# Designing a nanobody against a bacteriocin immunity protein

The target is a bacteriocin immunity protein from Companilactobacillus.

Target sequence: MNKLETENNIKKSQELIKALEDLLIKRDDYKTNSGLQDITDVLEQVNKTVAKNKYPERLISKLVSYIYSMGPANKIFFPKDQESLINDLGVIGQKAGNAGLYYASFDTKADFFKGL

Starting nanobody, numbered sequentially along the chain: QVQLQESGGGLVQAGGSLRLSCAASGGTSSIKIMGWFRQAPGKEREFVAASLVNFNVTYYADSVRGRFTISRDNAKNTVYLEMNSLKPEDTAVYYCAAQKEFSIYGLSEEKYDFWGQGTQVTVSS

The two are predicted to dock like this:
């Protein structure tokens, strides 16, 4: 991937992350679902670090994998507007190819932060 | 049209291990999730495990979490179920299943578009 394409992916990722975070924080169950709070913590950290990451698309693939892992684990349902934002992030993450698939499954947000 | 073929079923003693395989063929580029269900005699078919094709994400029924491991070989369009610490209540016909559309709440059997013929797993005490 060339430098311009990577810069565009970073910018788009940050826009999608902010939009998703804003929707999650407004959920009626946000303050009572620790899984949602963990997801927004991870979103915030990725938003701060993605521009400095050597492989931004791999970090976004890791992010999407984390969010989809948290659904069943914490009984989180993502309505279509939230799912669409996660899927758009997934399109960016898939540009990492097989390198983006080497991350282990997550049990906690601490597992996510180990690879930052 | 997508076709799913299970293998690896059999008879095993309690505490033992078994590995199931499911090979997908025909139009497989549309598959978003592959997984396993099981049906014991006289019971409804129940979800066991599923794996997303494009992300490192897996789902497990509570009854198998920590004992079963689902994995994928995307180059072969194959999903595996490694079953460890098997119990007599794991006795069932195990079915491979696949979805064309991703839904995070699509762990119910009605969301799966394609099904294998099933493979018998019997766990003796």
């Amino acid at each position: 991937m060339n430098k311009l394409e990577t810069e565009n992916n970073i910018k788009k990722s940050q826009e999608l992350i902010k939009a998703l975070e804003d929707l999650l924080i407004k959920r009626d169950d946000y303050k009572t679902n620790s899984g949602l709070q963990d997801i927004t913590d991870v979103l915030e950290q990725v938003n701060k670090t993605v521009a400095k990451n050597k492989y931004p698309e791999r970090l976004i693939s890791k992010l999407v994998s984390y969010i989809y892992s948290m659904g069943p684990a914490n009984k989180i349902f993502f309505p279509k507007d939230q799912e669409s934002l996660i899927n758009d992030l997934g399109v960016i993450g898939q540009k990492a190819g097989n390198a983006g698939l080497y991350y282990a499954s997550f049990d906690t947000k601490a597992d996510f932060f180990k690879g930052l | 049209q997508v076709q799913l073929q299970e293998s690896g079923g059999g008879l095993v003693q309690a505490g033992g291990s078994l590995r199931l395989s499911c090979a997908a063929s025909g139009g497989t580029s549309s598959i978003k999730i592959m997984g396993w269900f099981r049906q014991a005699p006289g019971k409804e078919r129940e979800f066991v495990a599923a794996s997303l094709v494009n992300f490192n994400v897996t789902y497990y029924a509570d009854s198998v979490r920590g004992r079963f491991t689902i994995s994928r070989d995307n180059a072969k369009n194959t999903v595996y179920l490694e079953m460890n610490s098997l119990k007599p209540e794991d006795t069932a016909v195990y079915y491979c299943a696949a979805q064309k559309e991703f839904s995070i709440y699509g762990l119910s059997e009605e969301k799966y578009d394609f099904w294998g013929q099933g493979t018998q797993v019997t766990v003796s005490s």

All structures and binding outcomes here are computed predictions about the interface, untested by experiment.

## CDR2 and the start of CDR3

Problem: How does the binder edit F55Y, in CDR2, affect predicted binding?

Solution: The mutant scores below the starting design. F55 rests against target V64, G90 and Q94, whereas the tyrosine mutant has no reliable pose. The added hydroxyl may be hard to accommodate in this partly nonpolar spot.

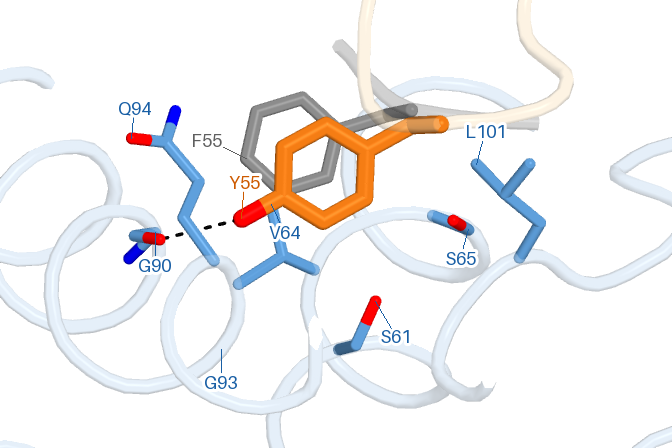
F55Y near target V64, G90 and Q94, with the old side chain gray, the new one orange and target residues blue. These views use one predicted model apiece and draw its polar contacts as dashes; some don't hold up in repeat predictions, and the text doesn't count them.

Problem: What does the neighboring edit N54W do?

Solution: It scores about level with the start and is not kept. Both side chains lie against target Q94, so the larger ring finds no new partner.

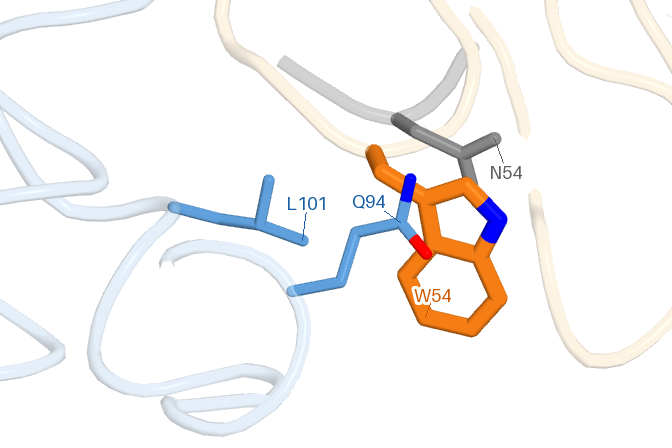
N54W beside target Q94 and L101.

Problem: What follows from reversing a CDR3 charge with E101R?

Solution: The mutant is predicted to bind worse. E101 has no stable target contact, and the mutant cannot be placed with confidence, so contacts leave the loss unexplained.

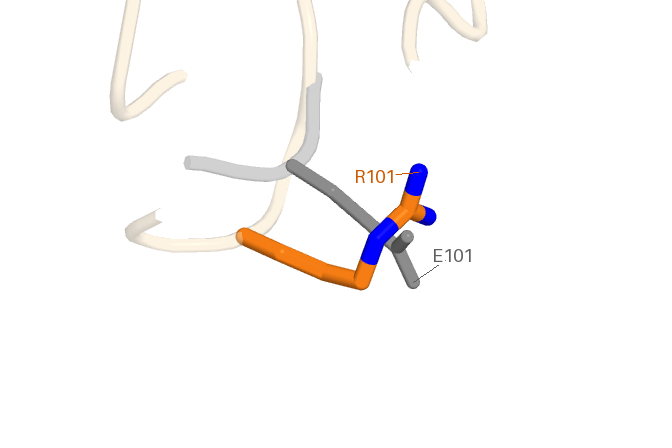
E101R, with no target residue close enough to draw.

## Around target Y68

Problem: How does V57I+F102E+I104M, spanning CDR2 and CDR3, compare?

Solution: It scores below the start, without a dependable pose. All three original side chains touch target Y68, with V57 also meeting target S65, and I104 target P72 and F78. A charge replacing an aromatic ring could disrupt this cluster, but no single edit can be blamed.

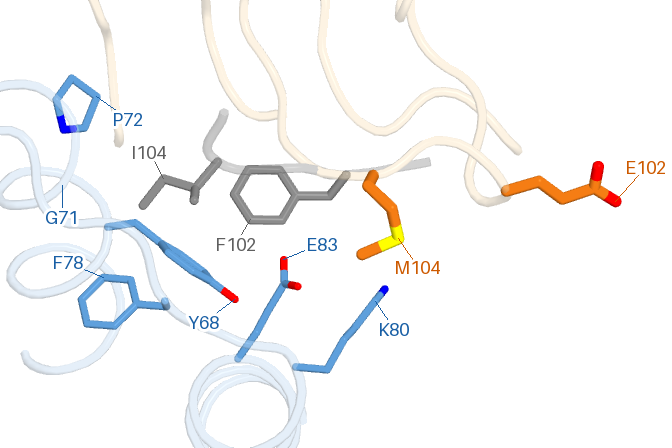
I104M and F102E laid onto the earlier pose, near target Y68, P72 and F78.

Problem: What about F102R alone?

Solution: Predicted binding is weaker. F102 leans on target Y68, while the arginine mutant's placement is uncertain. Both charged replacements occur in losing mutants, suggesting that this position prefers an aromatic face.

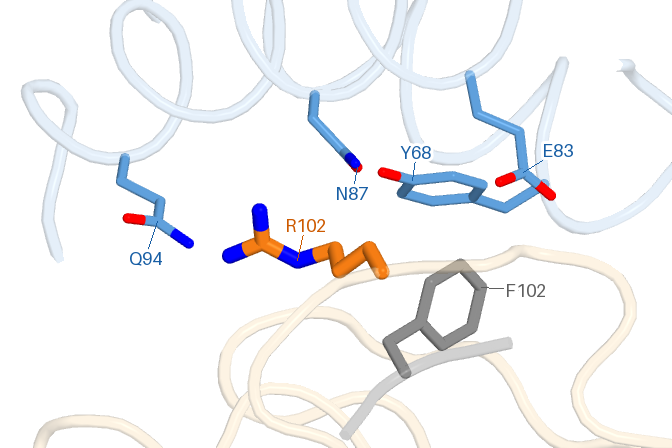
F102R among target Y68, E83 and N87.

Problem: How does I104Y, in CDR3, fare?

Solution: It scores below the start. Isoleucine fits against target Y68, P72 and F78, and no convincing pose emerges with tyrosine. The ring may be too bulky here.

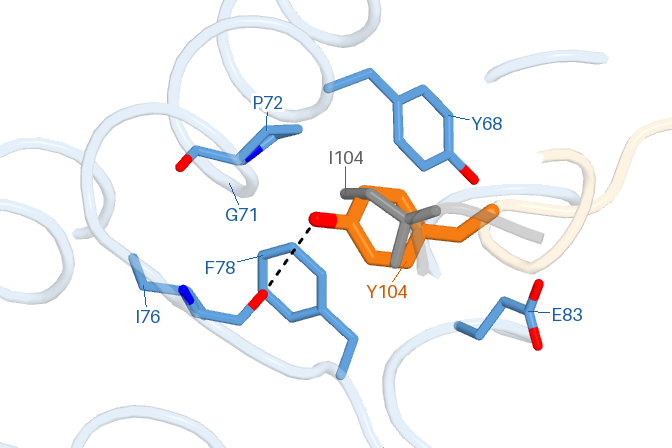
I104Y near target Y68, P72 and F78.

Problem: And I104N at the same position?

Solution: This mutant is predicted to bind better and becomes the running best. Asparagine gives up the isoleucine's packing and only grazes target F77 and E83. Binder Y105 loses its hydrogen bond to the target F77 backbone but now lies against target Y68 and F78. A smaller neighbor may let that ring settle in.

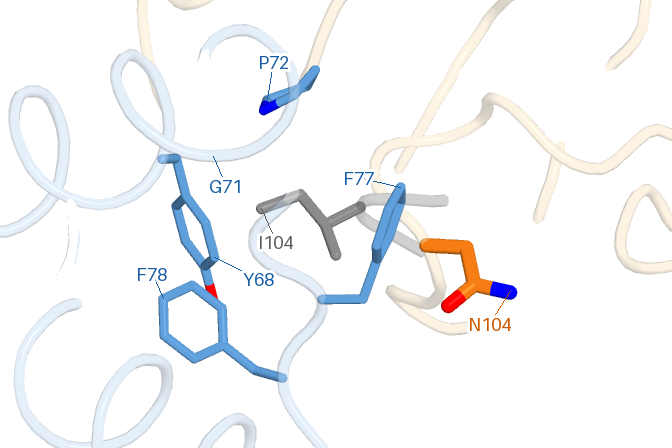
I104N with target Y68, F77 and F78.

Problem: What does N56Q+Y105P, with an edit each in CDR2 and CDR3, do?

Solution: It scores far below the running best and has no trustworthy pose. N56 touches target Y102, while Y105 covers target Y68, G71, P72 and I76 through F78, hydrogen-bonding to the I76 backbone. Proline removes that aromatic side chain and constrains the loop, a plausible cause, though N56Q may contribute.

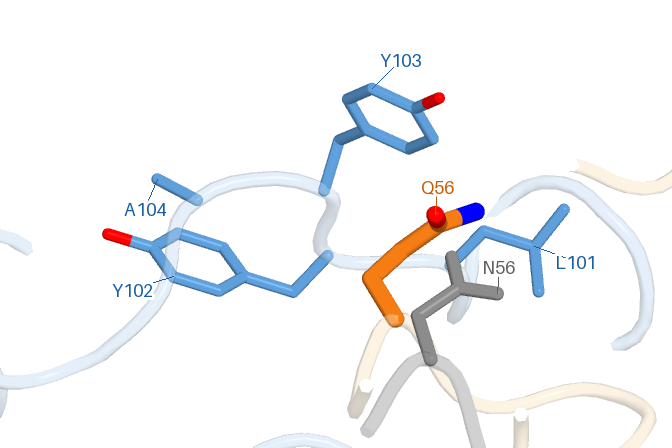
N56Q beside target L101, Y102 and Y103.

## The target's helices and the F77 loop

Problem: What is the effect of N54W+F102W?

Solution: The mutant is predicted to bind more tightly, and both edits are carried forward. Binder position 54 still meets only target Q94. W102 keeps the contact with target Y68 and extends to helical N87, G90 and Q94. That wider reach probably matters, since N54W alone changed little, but F102W is never tested alone.

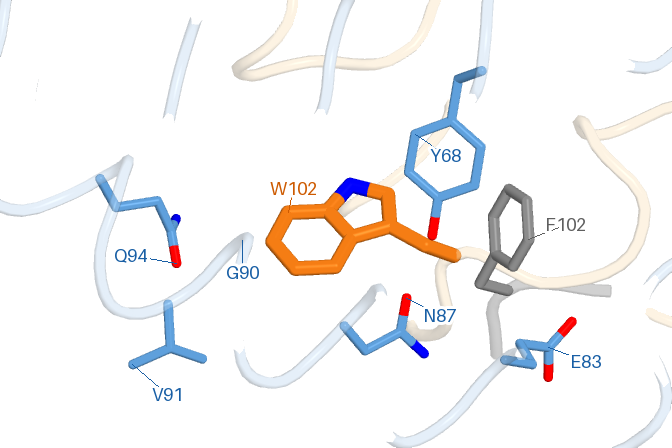
F102W among target Y68, N87, G90 and Q94.

Problem: How does V57S, in CDR2, compare?

Solution: It is predicted to bind far worse. Valine sits against target S65 and Y68, and the serine mutant lacks a reliable placement. A small polar group probably cannot replace valine's nonpolar surface against the ring.

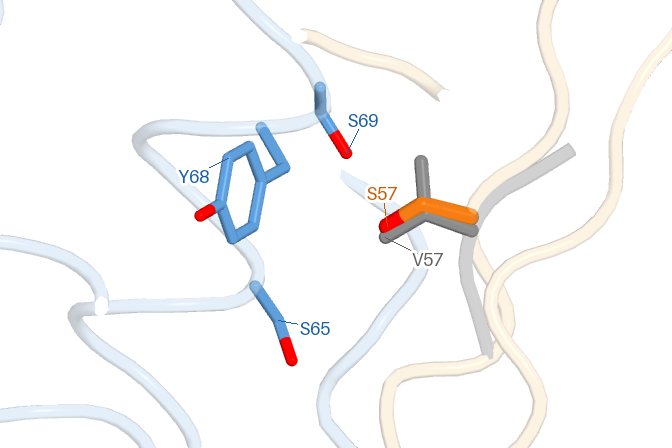
V57S beside target S65, Y68 and S69.

Problem: What happens with N104L+Y105R in CDR3?

Solution: The mutant scores below the running best. L104 retains the hydrogen bond that the N104 backbone now makes to target E83, and adds packing against target Y68 and F78. R105 touches target F77 and forms a salt bridge with E83, and the binder's W102 backbone gains a hydrogen bond to target N87. These gains apparently do not repay losing the tyrosine's broad packing and bond to target I76, although either edit could be responsible.

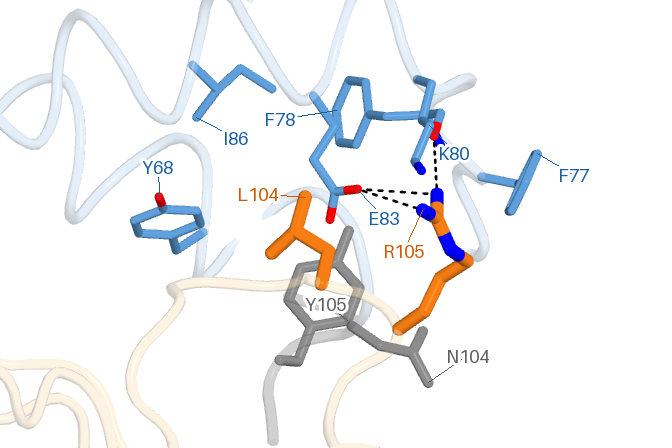
Y105R and N104L near target Y68, F77 and E83, with the old binder laid onto the new pose.

Problem: What does Y105L do by itself?

Solution: Predicted binding is far weaker, and the pose is uncertain. Leucine is nonpolar but lacks the flat ring and hydroxyl that tyrosine presents to the target's I76 to F78 loop. This version of the binder seems to depend on them.

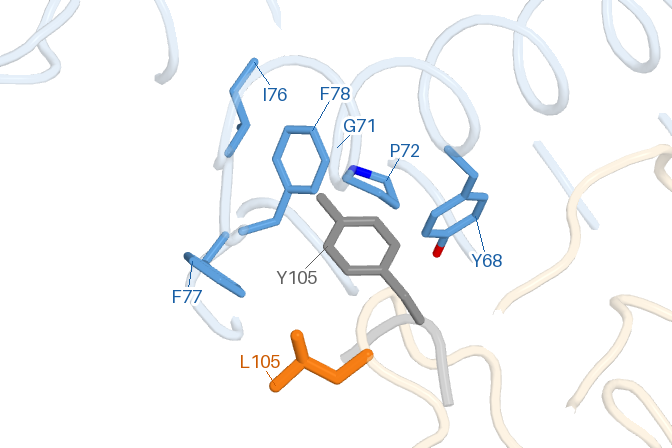
Y105L near target P72, I76, F77 and F78.

## Across the binder's CDR loops

Problem: How does the CDR2 mutant W54T+F55Y+N56M fare?

Solution: It scores far below the running best and cannot be placed reliably. Beforehand, W54 meets target Q94, F55 meets target V64, Y68 and G90, and N56 lies against target Y102 and Y103, hydrogen-bonding to the Y102 backbone. F55Y is a suspect given its earlier result, but the effects are not separated.

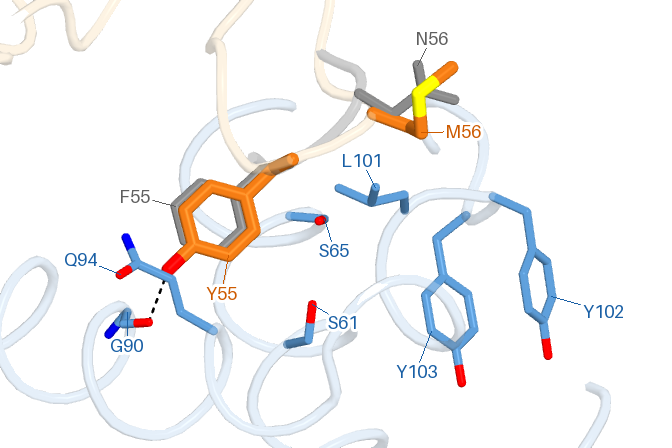
F55Y and N56M near target G90, Q94, Y102 and Y103.

Problem: What comes of I33T+E101R+Y105S, in CDR1 and CDR3?

Solution: It is predicted to bind far better, and all three edits join the running best. Binder position 33 has no lasting contact before or after. Unlike E101, R101 reaches the target, forming a salt bridge with E83 and resting on N87. S105 gives up the tyrosine's contacts and merely brushes target F77 and F78.

Elsewhere, binder W54 gains target G97 and L101, and the W102 backbone bonds to target Y68, while hydrogen bonds from N56 to target Y102 and from N104 to target E83 disappear. E101R alone scored below the start, so context matters. The new charge pair may make the tyrosine dispensable, but no edit earns sole credit.

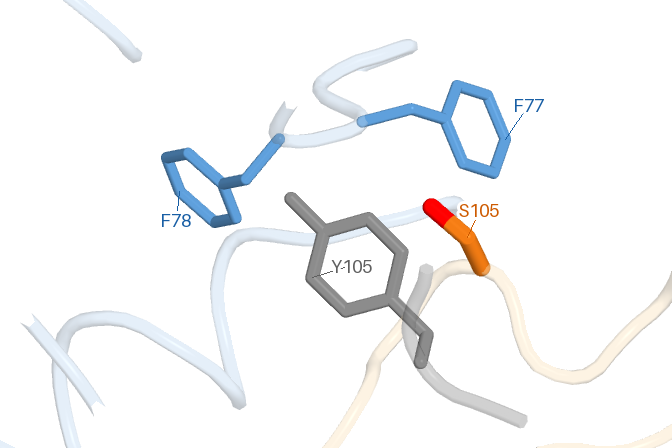
Y105S beside target F77 and F78, with the old binder laid onto the new pose.

Problem: How does L107D, further along CDR3, compare?

Solution: It scores above the running best and is kept. Leucine touches target F77, whereas aspartate has no persistent partner. Binder W102 gains target V91, and N104 loses a hydrogen bond to the target F78 backbone. These contacts do not clearly explain the improvement.

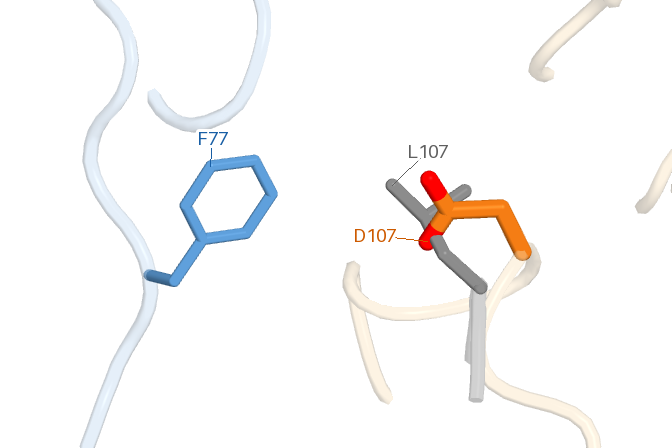
L107D beside target F77.

## The CDR2 side of the interface

Problem: What does F55I do?

Solution: The mutant is predicted to bind far more weakly. F55 spans target S61, V64 and G90, but isoleucine reaches only V64 and S65, and binder N104 loses contact with target P72. The shorter, branched side chain seems unable to bridge these helical surfaces.

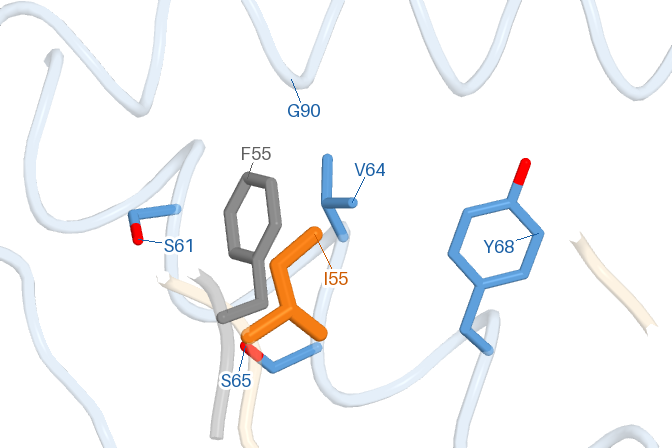
F55I among target S61, V64, S65 and G90.

Problem: What if W54N restores the original residue?

Solution: Predicted binding is about unchanged, and the running best keeps W54. Tryptophan lies against target Q94, G97 and L101, while asparagine only skims S61, Q94 and L101. The extra packing appears to add little.

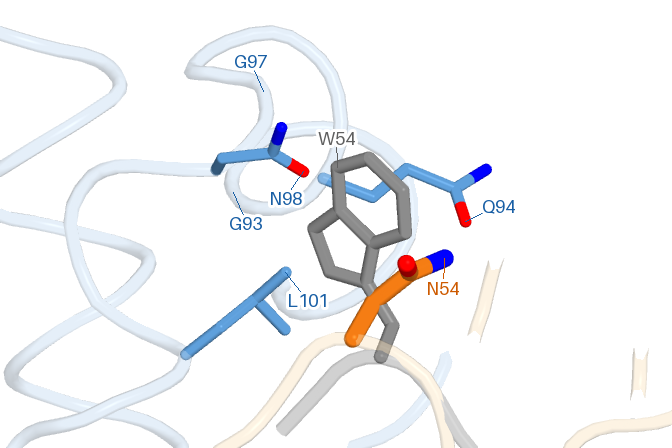
W54N near target Q94, G97 and L101.

Problem: How does F55L+Y59K+S103T, across CDR2 and CDR3, fare?

Solution: It scores far below the running best, with no credible pose. Besides removing the F55 ring, it replaces Y59, which rests on target P72 and hydrogen-bonds to the target Y68 backbone, and S103, which hydrogen-bonds to target E83. Any of these could matter.

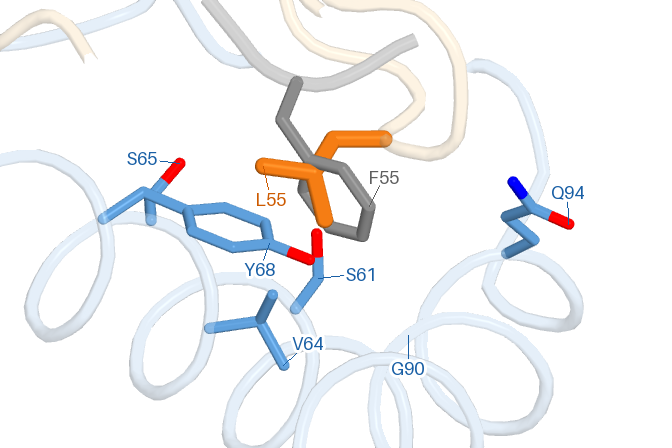
F55L near target S61, V64 and G90.

## What the target wants

The best design is I33T+N54W+E101R+F102W+I104N+Y105S+L107D. It scores far above the start and has a confidently predicted interface.

Final sequence: QVQLQESGGGLVQAGGSLRLSCAASGGTSSIKTMGWFRQAPGKEREFVAASLVWFNVTYYADSVRGRFTISRDNAKNTVYLEMNSLKPEDTAVYYCAAQKRWSNSGDSEEKYDFWGQGTQVTVSS

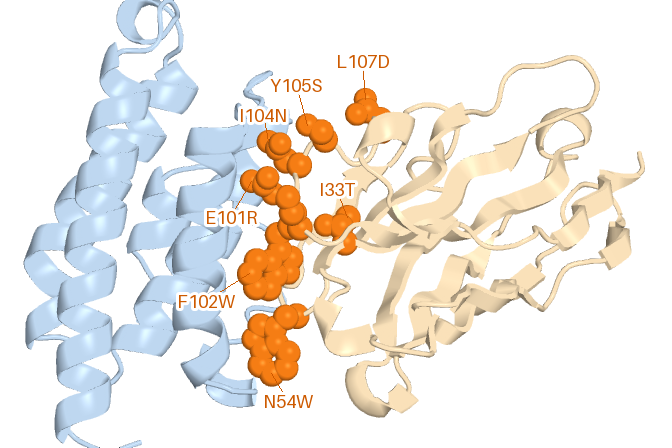
The final complex, with the target pale blue, the binder pale orange and side chains that differ from the start as orange spheres.

The predictions favor surrounding target Y68 with binder L52, V57, Y59, W102 and N104. They favor phenylalanine at binder position 55, a nonpolar side chain at 57, compact asparagine at 104, and a broad aromatic at 102 that reaches along the target helix from N87 to Q94. In the final model, target E83 pairs with positively charged binder R101 and K111 and hydrogen-bonds to S103, while binder N56 and N104 bond to the target backbone at Y102 and I76, respectively.

Binder position 54 accepts asparagine or tryptophan, and aspartate is preferred to leucine at 107. R101 and S105 are favored only as introduced, together with T33, and the other mutants that replace Y105 all lose ground. The predictions argue against replacing F55, putting serine at 57, placing a charge at 102 or introducing tyrosine at 104.